# Minibinder variants against a 3-hydroxyacyl-CoA dehydrogenase fusion protein

The target is the fusion product of 3-hydroxyacyl-CoA dehydrogenase protein from Pseudomonadota, or possibly one domain of it.

Target sequence: MSDLESRFQEAVEKVRSAPEDGGFKPSNEYKLKMYALYRQAVDGDVQGKKPGMLNPIARYKWQAWADMKGKSSEDAMQAYVAEVEKVEAEYG

Starting binder sequence: SEFEKFLKYLEEKKGIPSEELIENMIEFKEWGMEKDLIYDLFKAHAEEVFEERGLDINSEEFKNLVERYTKLMAMLYDYAKEELKKRLQ

Modelled complex:
Amino acid sequence: MSDLESRFQEAVEKVRSAPEDGGFKPSNEYKLKMYALYRQAVDGDVQGKKPGMLNPIARYKWQAWADMKGKSSEDAMQAYVAEVEKVEAEYG
Amino acid sequence: SEFEKFLKYLEEKKGIPSEELIENMIEFKEWGMEKDLIYDLFKAHAEEVFEERGLDINSEEFKNLVERYTKLMAMLYDYAKEELKKRLQ
């Protein structure tokens, strides 16, 4: 596992385990961006059919991932780590 | 119940599995996303689809669709919140 991949997995765990009573109050946009970066890093460009309006959460997530199209796995991992490090520097 | 009929309708008539809806909503709640975002998301999505199809987004039919569906999605949110509590016990 590369150093970037290790840092990425650590950053993912930090996001997943972040306490709700911490100083950082992530916006919906932040959370969606992190989901999209994760999917782009792990699964590449958006896959599957765009969900319809009756599945709004899936559609929301799909579109955020689709907006990352063309970003390499490496770039997505770097962006993910950078966001976590930025939050830690401000609130850590 | 109306909630159970809603889930059955989506699965049987629209091909949207109940498990997918529930798990996505649990994840949504785990992300700390608020219930009110569901209303905004559905409305925006419905506007996009109606406009693609040449349908009137200012109609009473559109307004009623949005109001009814967001109410049902809010019930799904509450259901997912309780399921998350059970998993954390």

All structures and binding changes described here are computational predictions, not experimental observations.

## 1. L10E

L10E, in binder helix 1, is predicted to be harmful relative to the starting design, which remains the current lead. Leu10 rests against Leu54 in a target loop, whereas the mutant cannot be placed reliably on the target. A charged carboxylate is probably a poor neighbour for that nonpolar side chain.

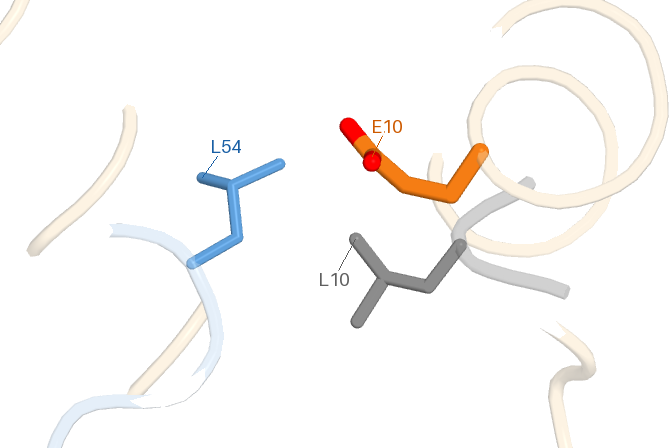
L10E beside target Leu54, with the old side chain in gray, the new one in orange and target residues in blue. In every panel, a dashed line is a polar contact in that particular model; the description keeps to bonds found in a majority of the models.

## 2. H45E

Predicted binding is weaker with H45E. From binder helix 3, His45 touches target Met53, Pro56 and Arg59 and hydrogen-bonds to the Pro56 backbone. Glutamate might seem a natural partner for the arginine, but no dependable complex emerges. Unlike histidine, it cannot donate a hydrogen bond when charged and has no ring for packing, which may explain the loss.

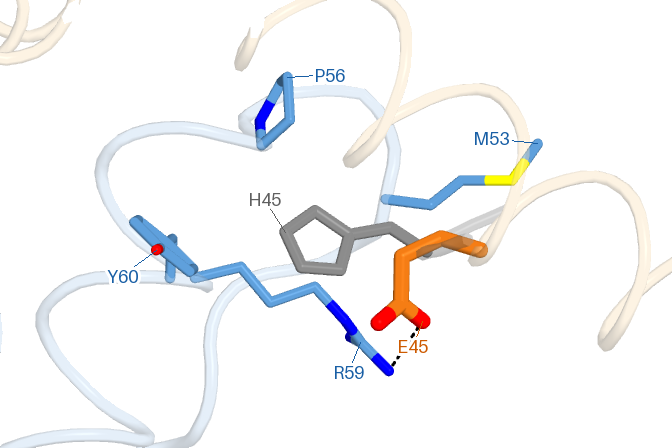
H45E with target Met53, Pro56, Arg59 and Tyr60.

## 3. L37Y

The L37Y mutant is inferior by the score. Leu37, in binder helix 3, lies against Asn28 in a target helix. With tyrosine there, the binding mode becomes uncertain, perhaps because the longer, rigid ring does not fit the space that leucine occupies.

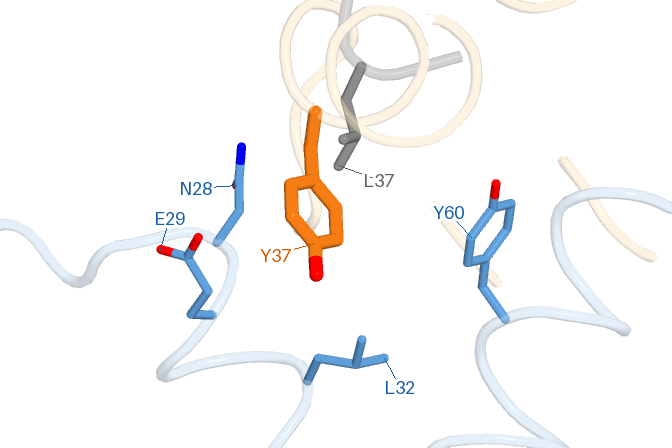
L37Y near target Asn28, Glu29, Leu32 and Tyr60.

## 4. E20Y

E20Y is expected to give a weaker binder. Glu20 in binder helix 2 forms a hydrogen bond with Asn55 of the target loop, and the mutant has no well-defined placement. Tyrosine can hydrogen-bond too, but its ring may hold the hydroxyl too far from where the carboxylate sits.

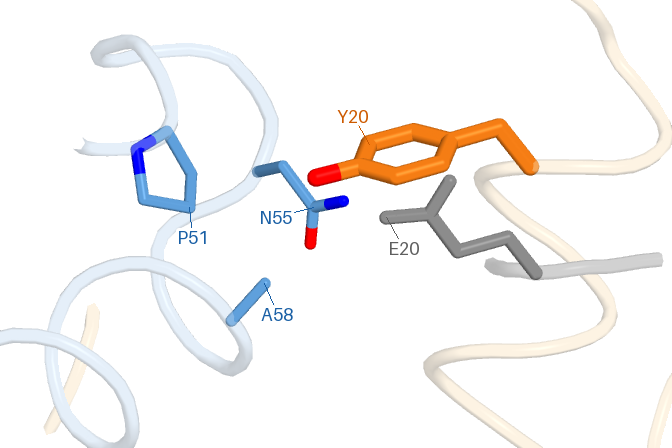
E20Y with target Pro51, Asn55 and Ala58.

## 5. W31F+E34N

Together, W31F+E34N weaken predicted binding. Trp31 in binder helix 2 contacts target Lys31, Leu32, Tyr35 and Lys61, and makes a backbone hydrogen bond with that Lys31. Glu34, in the binder loop that follows, has no lasting target contact. The mutant's interface is unresolved. Reduced coverage by the smaller ring is a plausible cause, although neither mutation is tested alone.

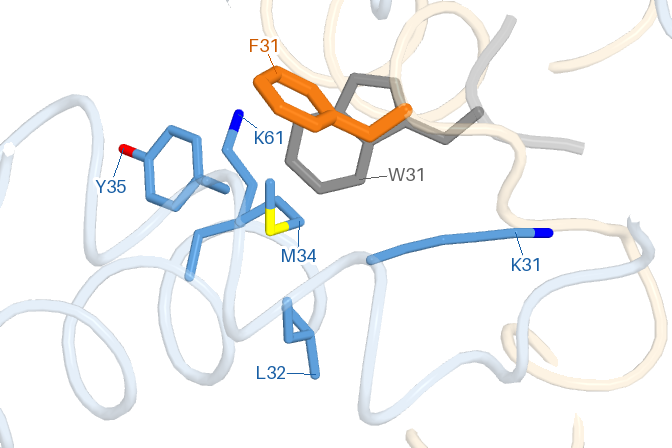
W31F among target Lys31, Leu32, Met34, Tyr35 and Lys61.

## 6. N24L

N24L is predicted to be very harmful. Asn24 in binder helix 2 sits against target Ile57 and hydrogen-bonds to target Lys61. Leucine is similar in size and could suit the isoleucine, yet the mutant finds no convincing position. This suggests that the polar amide matters more here than extra hydrophobic surface.

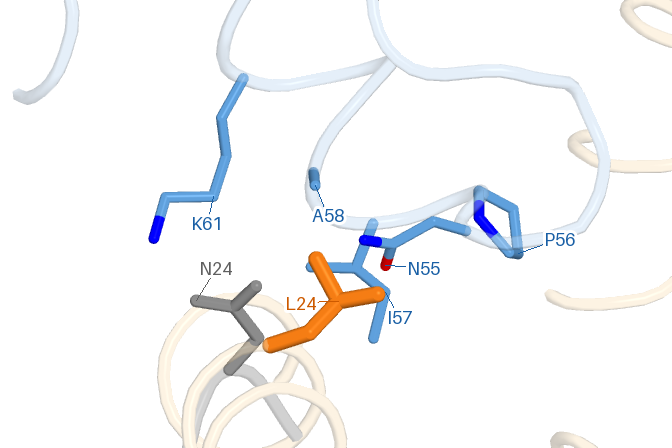
N24L laid onto the current lead's pose, with target Asn55, Ile57 and Lys61.

## 7. W31E

By the score, W31E is inferior to the current lead. It removes the binder's indole from target Lys31, Leu32, Tyr35 and Lys61, and leaves the bound arrangement in doubt. The two lysines might attract a carboxylate, but this patch appears to favor a broad ring that can lie along their hydrocarbon stems.

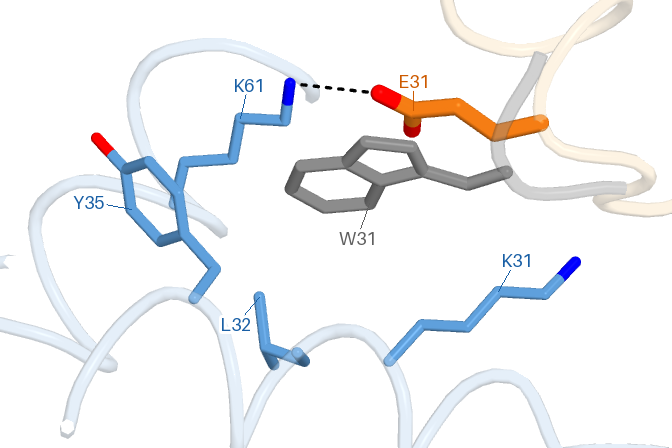
W31E facing target Lys31, Leu32, Tyr35 and Lys61.

## 8. K14V

The K14V mutant is expected to be a weaker binder, so the starting design is still the current lead. Lys14 in binder helix 1 leans on target Leu54, and no trustworthy contacts can be assigned after the mutation. Valine is more hydrophobic, but may be too short to reach as lysine does.

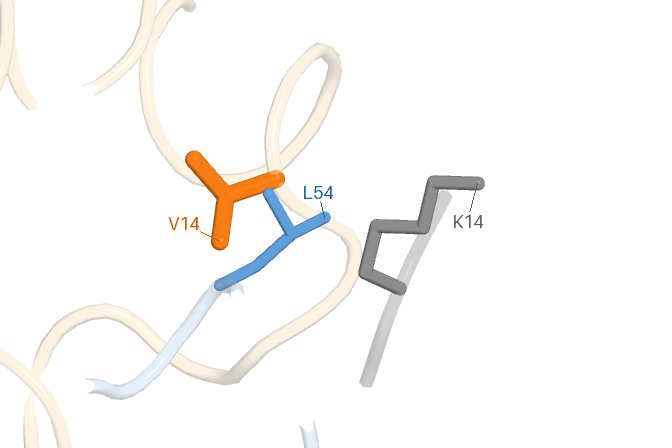
K14V superimposed on the current lead's pose, beside target Leu54.

## 9. M73L

Predicted binding is stronger with M73L, and this mutant becomes the current lead. In binder helix 4, both Met73 and Leu73 pack against target Pro56, so the gain involves no new partner. Leucine has fewer rotatable bonds and may fit the proline ring while giving up less freedom of movement.

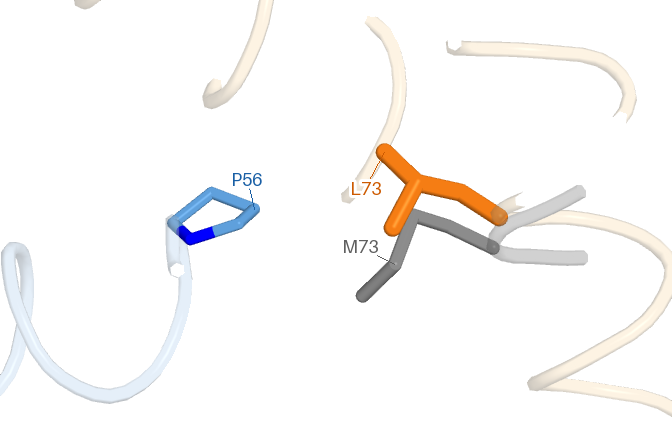
M73L next to target Pro56.

## 10. W31V

Added to the M73L design, W31V is far inferior by the score. Binder Trp31 spans target Lys31, Leu32, Tyr35 and Lys61, while the valine mutant has no settled docking geometry. A small side chain presumably cannot bridge these residues. Along with the phenylalanine and glutamate mutants, this points to a need for tryptophan's large surface.

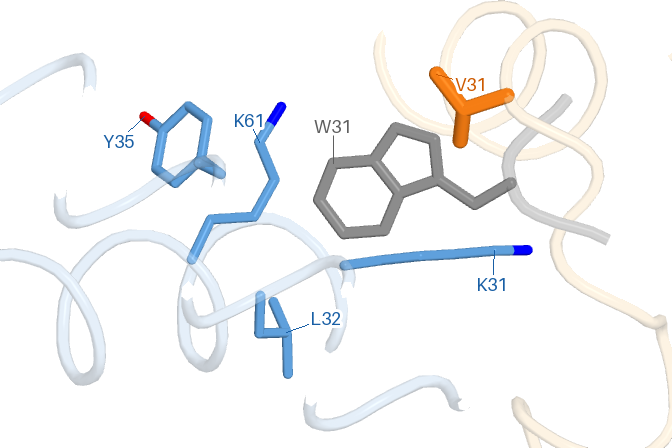
W31V with target Lys31, Leu32, Tyr35 and Lys61.

## 11. F42L

F42L is predicted to be harmful and is not kept. Phe42 in binder helix 3 touches target Met53, Leu54 and Pro56, of which Leu42 retains only Met53. Binder Trp31 also loses target Tyr35, and binder Tyr69 loses its hydrogen bond to the target Leu54 backbone. The smaller side chain seems to loosen this arrangement without bringing compensating contacts.

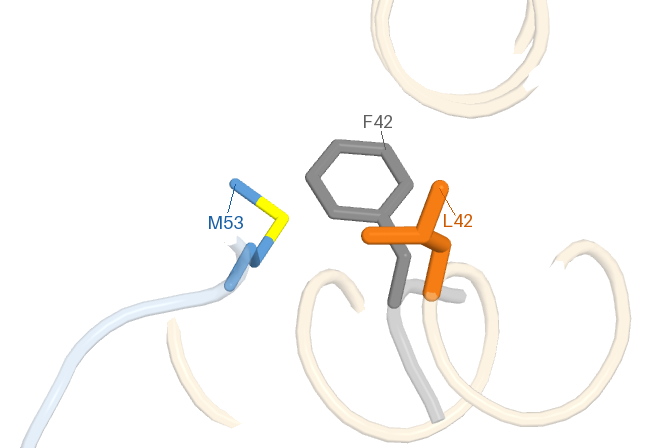
F42L beside target Met53, with the old binder laid onto the new pose.

## 12. L73I

With L73I, predicted binding is weaker, so Leu73 stays. Leucine at this binder position sits against target Pro56, whereas isoleucine only grazes it. A new contact between binder Phe28 and target Tyr60 does not make up the difference. Since the two side chains are isomers, shape is the likely cause: isoleucine branches closer to the backbone.

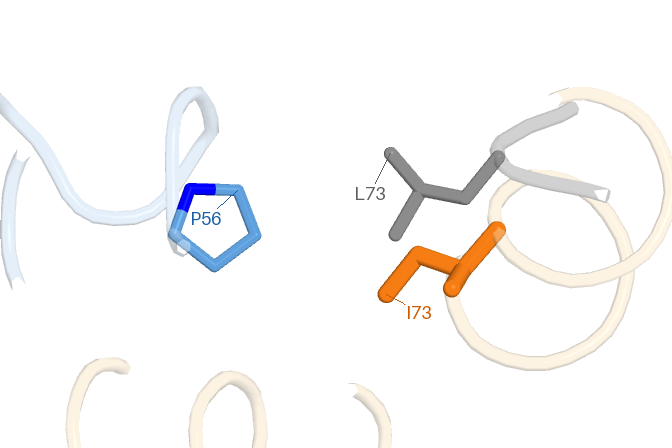
L73I next to target Pro56.

## 13. K29I+F42V

The K29I+F42V mutant is expected to be a much stronger binder, and both mutations join M73L in the current lead. Position 29 in binder helix 2 has no persistent target contact before or after. Val42 keeps target Met53 but gives up Phe42's contacts with target Leu54 and Pro56.

The binder also shifts on the target. Its Leu21 now meets target Leu54, and its Asn24 hydrogen-bonds to the Leu54 backbone and touches target Asn55. Meanwhile, binder Lys14 and Ile16 leave Leu54, and Ile16 leaves Asn55. Unlike F42L, this pair trades lost contacts for new ones along helix 2, which may explain the gain. Neither mutation can be credited alone.

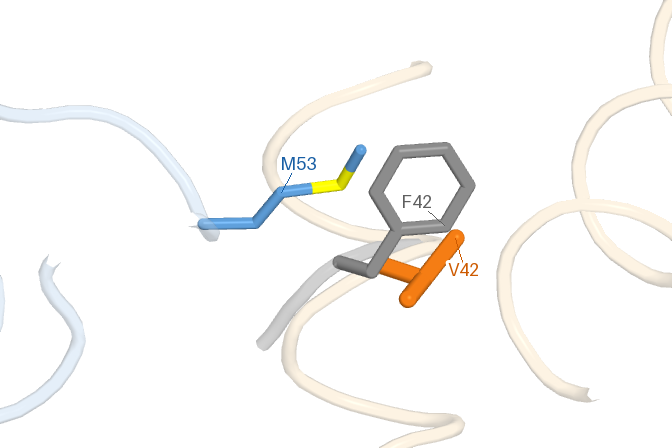
F42V beside target Met53, with the old binder laid onto the new pose.

## 14. E27W

E27W makes predicted binding much weaker. In the shifted arrangement, Glu27 of binder helix 2 lies against target Ile57. A hydrophobic replacement looks reasonable beside an isoleucine, but the mutant cannot be docked with any certainty. The bulky indole may crowd the target helix.

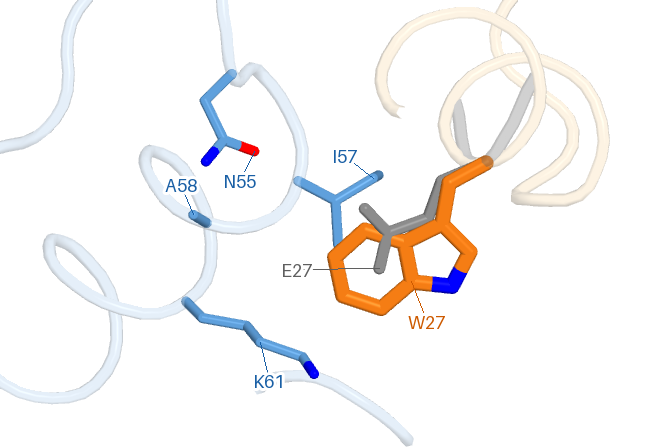
E27W laid onto the current lead's pose, near target Asn55, Ile57, Ala58 and Lys61.

## 15. M33T+H45Q

The pair M33T+H45Q is far inferior by the score. Met33, in a binder loop, reaches target Asn28, Ile57 and Tyr60. Binder His45 now contacts target Gly52 and Met53 and hydrogen-bonds to the Met53 backbone. The mutant yields no reliable interface. Threonine lacks methionine's reach and glutamine lacks histidine's ring, so either or both could be responsible.

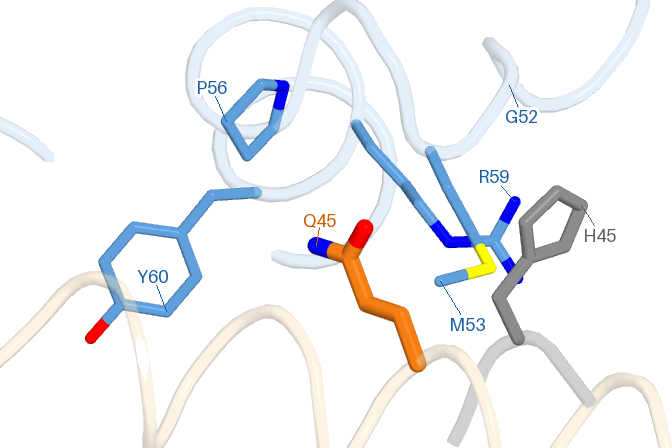
H45Q with target Gly52, Met53, Pro56, Arg59 and Tyr60.

## 16. G32Q

G32Q is predicted to be helpful and is carried into the current lead. Neither glycine nor glutamine at this binder loop position holds a contact with the target, so the contacts do not explain the result. One possibility is that a less flexible backbone steadies the neighbouring binder residues Trp31 and Met33.

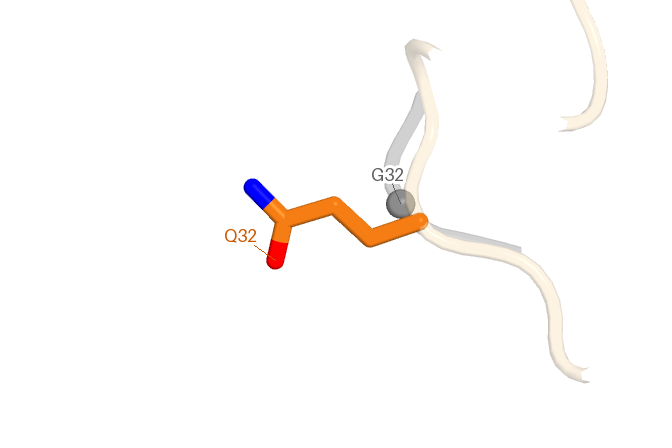
G32Q, with no target residue close enough to be drawn.

## 17. L41H+Y69I

L41H+Y69I is expected to give a much weaker binder. Leu41 in binder helix 3 contacts target Met53 and Pro56, and Tyr69 in binder helix 4 also meets Met53. How the mutant sits on the target is unclear. A more polar residue at 41 and a shorter one at 69 may both disturb packing around the methionine, but their effects cannot be separated.

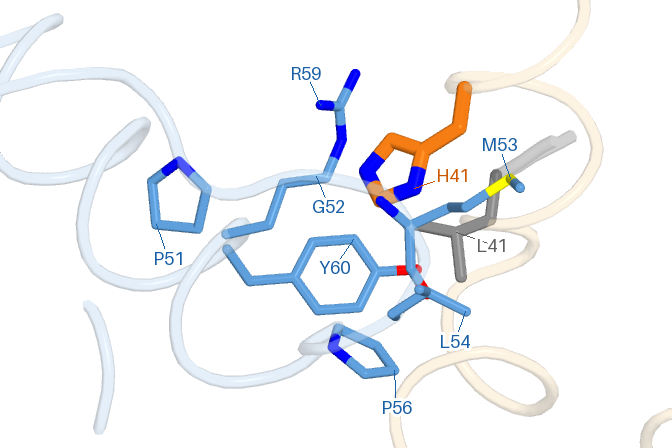
L41H overlaid on the current lead's pose, with target Met53, Pro56 and their neighbours.

## 18. E27G+E48R

Predicted binding is far weaker for E27G+E48R. Binder Glu27 touches target Ile57, while Glu48 in binder helix 3 forms salt bridges with target Lys50 and Arg59. No credible bound structure results from the pair. Arginine would put a positive charge beside two others, and glycine removes a side chain and tends to destabilize helices. Either could account for the loss.

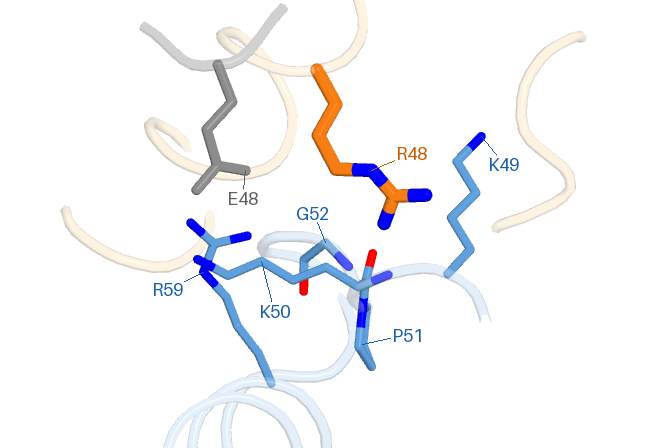
E48R laid onto the current lead's pose, near target Lys49, Lys50 and Arg59.

## 19. L65K

L65K is predicted to be very harmful. Leu65 in binder helix 4 makes no stable target contact, yet the mutant's placement becomes unreliable. Interface contacts offer no explanation. A charge here might disrupt the packing between the binder's own helices.

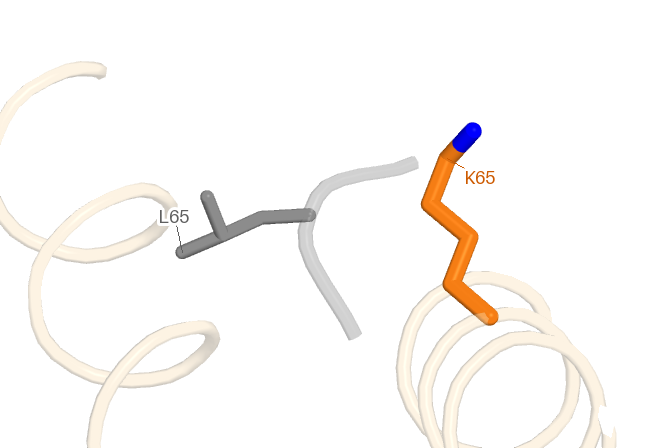
L65K laid onto the current lead's pose, with no target residue near enough to be drawn.

## The best design and what the target favors

The best design carries K29I+G32Q+F42V+M73L and is far superior to the starting design by the score, with a confidently predicted interface.

Final binder sequence: SEFEKFLKYLEEKKGIPSEELIENMIEFIEWQMEKDLIYDLVKAHAEEVFEERGLDINSEEFKNLVERYTKLLAMLYDYAKEELKKRLQ

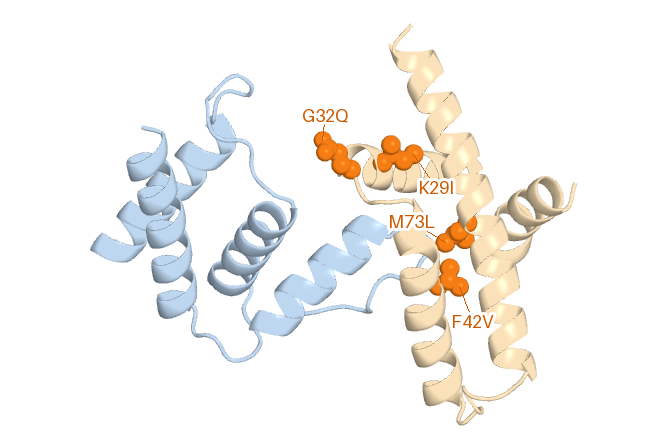
The whole final complex, with the target in pale blue, the binder in pale orange and the side chains that differ from the start as orange spheres.

The predictions favor closely fitted nonpolar side chains around the target stretch from Met53 to Ile57. Binder Leu41, Val42, Tyr69 and Leu73 surround target Met53, and binder Leu10, Leu21 and Leu73 meet target Leu54. Binder Phe28 and Leu41 cover target Pro56. Leucine is preferred to methionine or isoleucine at position 73, as compared before the shift, while Val42 is supported only in combination with Ile29.

Against the target helices, the favored binder residues are a broad aromatic, Trp31, reaching target Asn28, Lys31, Leu32, Ile57 and Lys61, and a long, flexible Met33 on target Ile57 and Tyr60. Glutamine is preferred to glycine between them. Polar binder residues complete the modelled interface: Asn24 and His45 hydrogen-bond to the target loop's backbone, and acidic Glu48 pairs with target Lys50 and Arg59.

The predictions argue against shrinking binder Trp31, making Asn24 nonpolar, placing large aromatics at 20, 27 or 37, and introducing glutamate at 10 or 45. They also favor keeping binder Leu65 nonpolar, even though it has no steady contact with the target.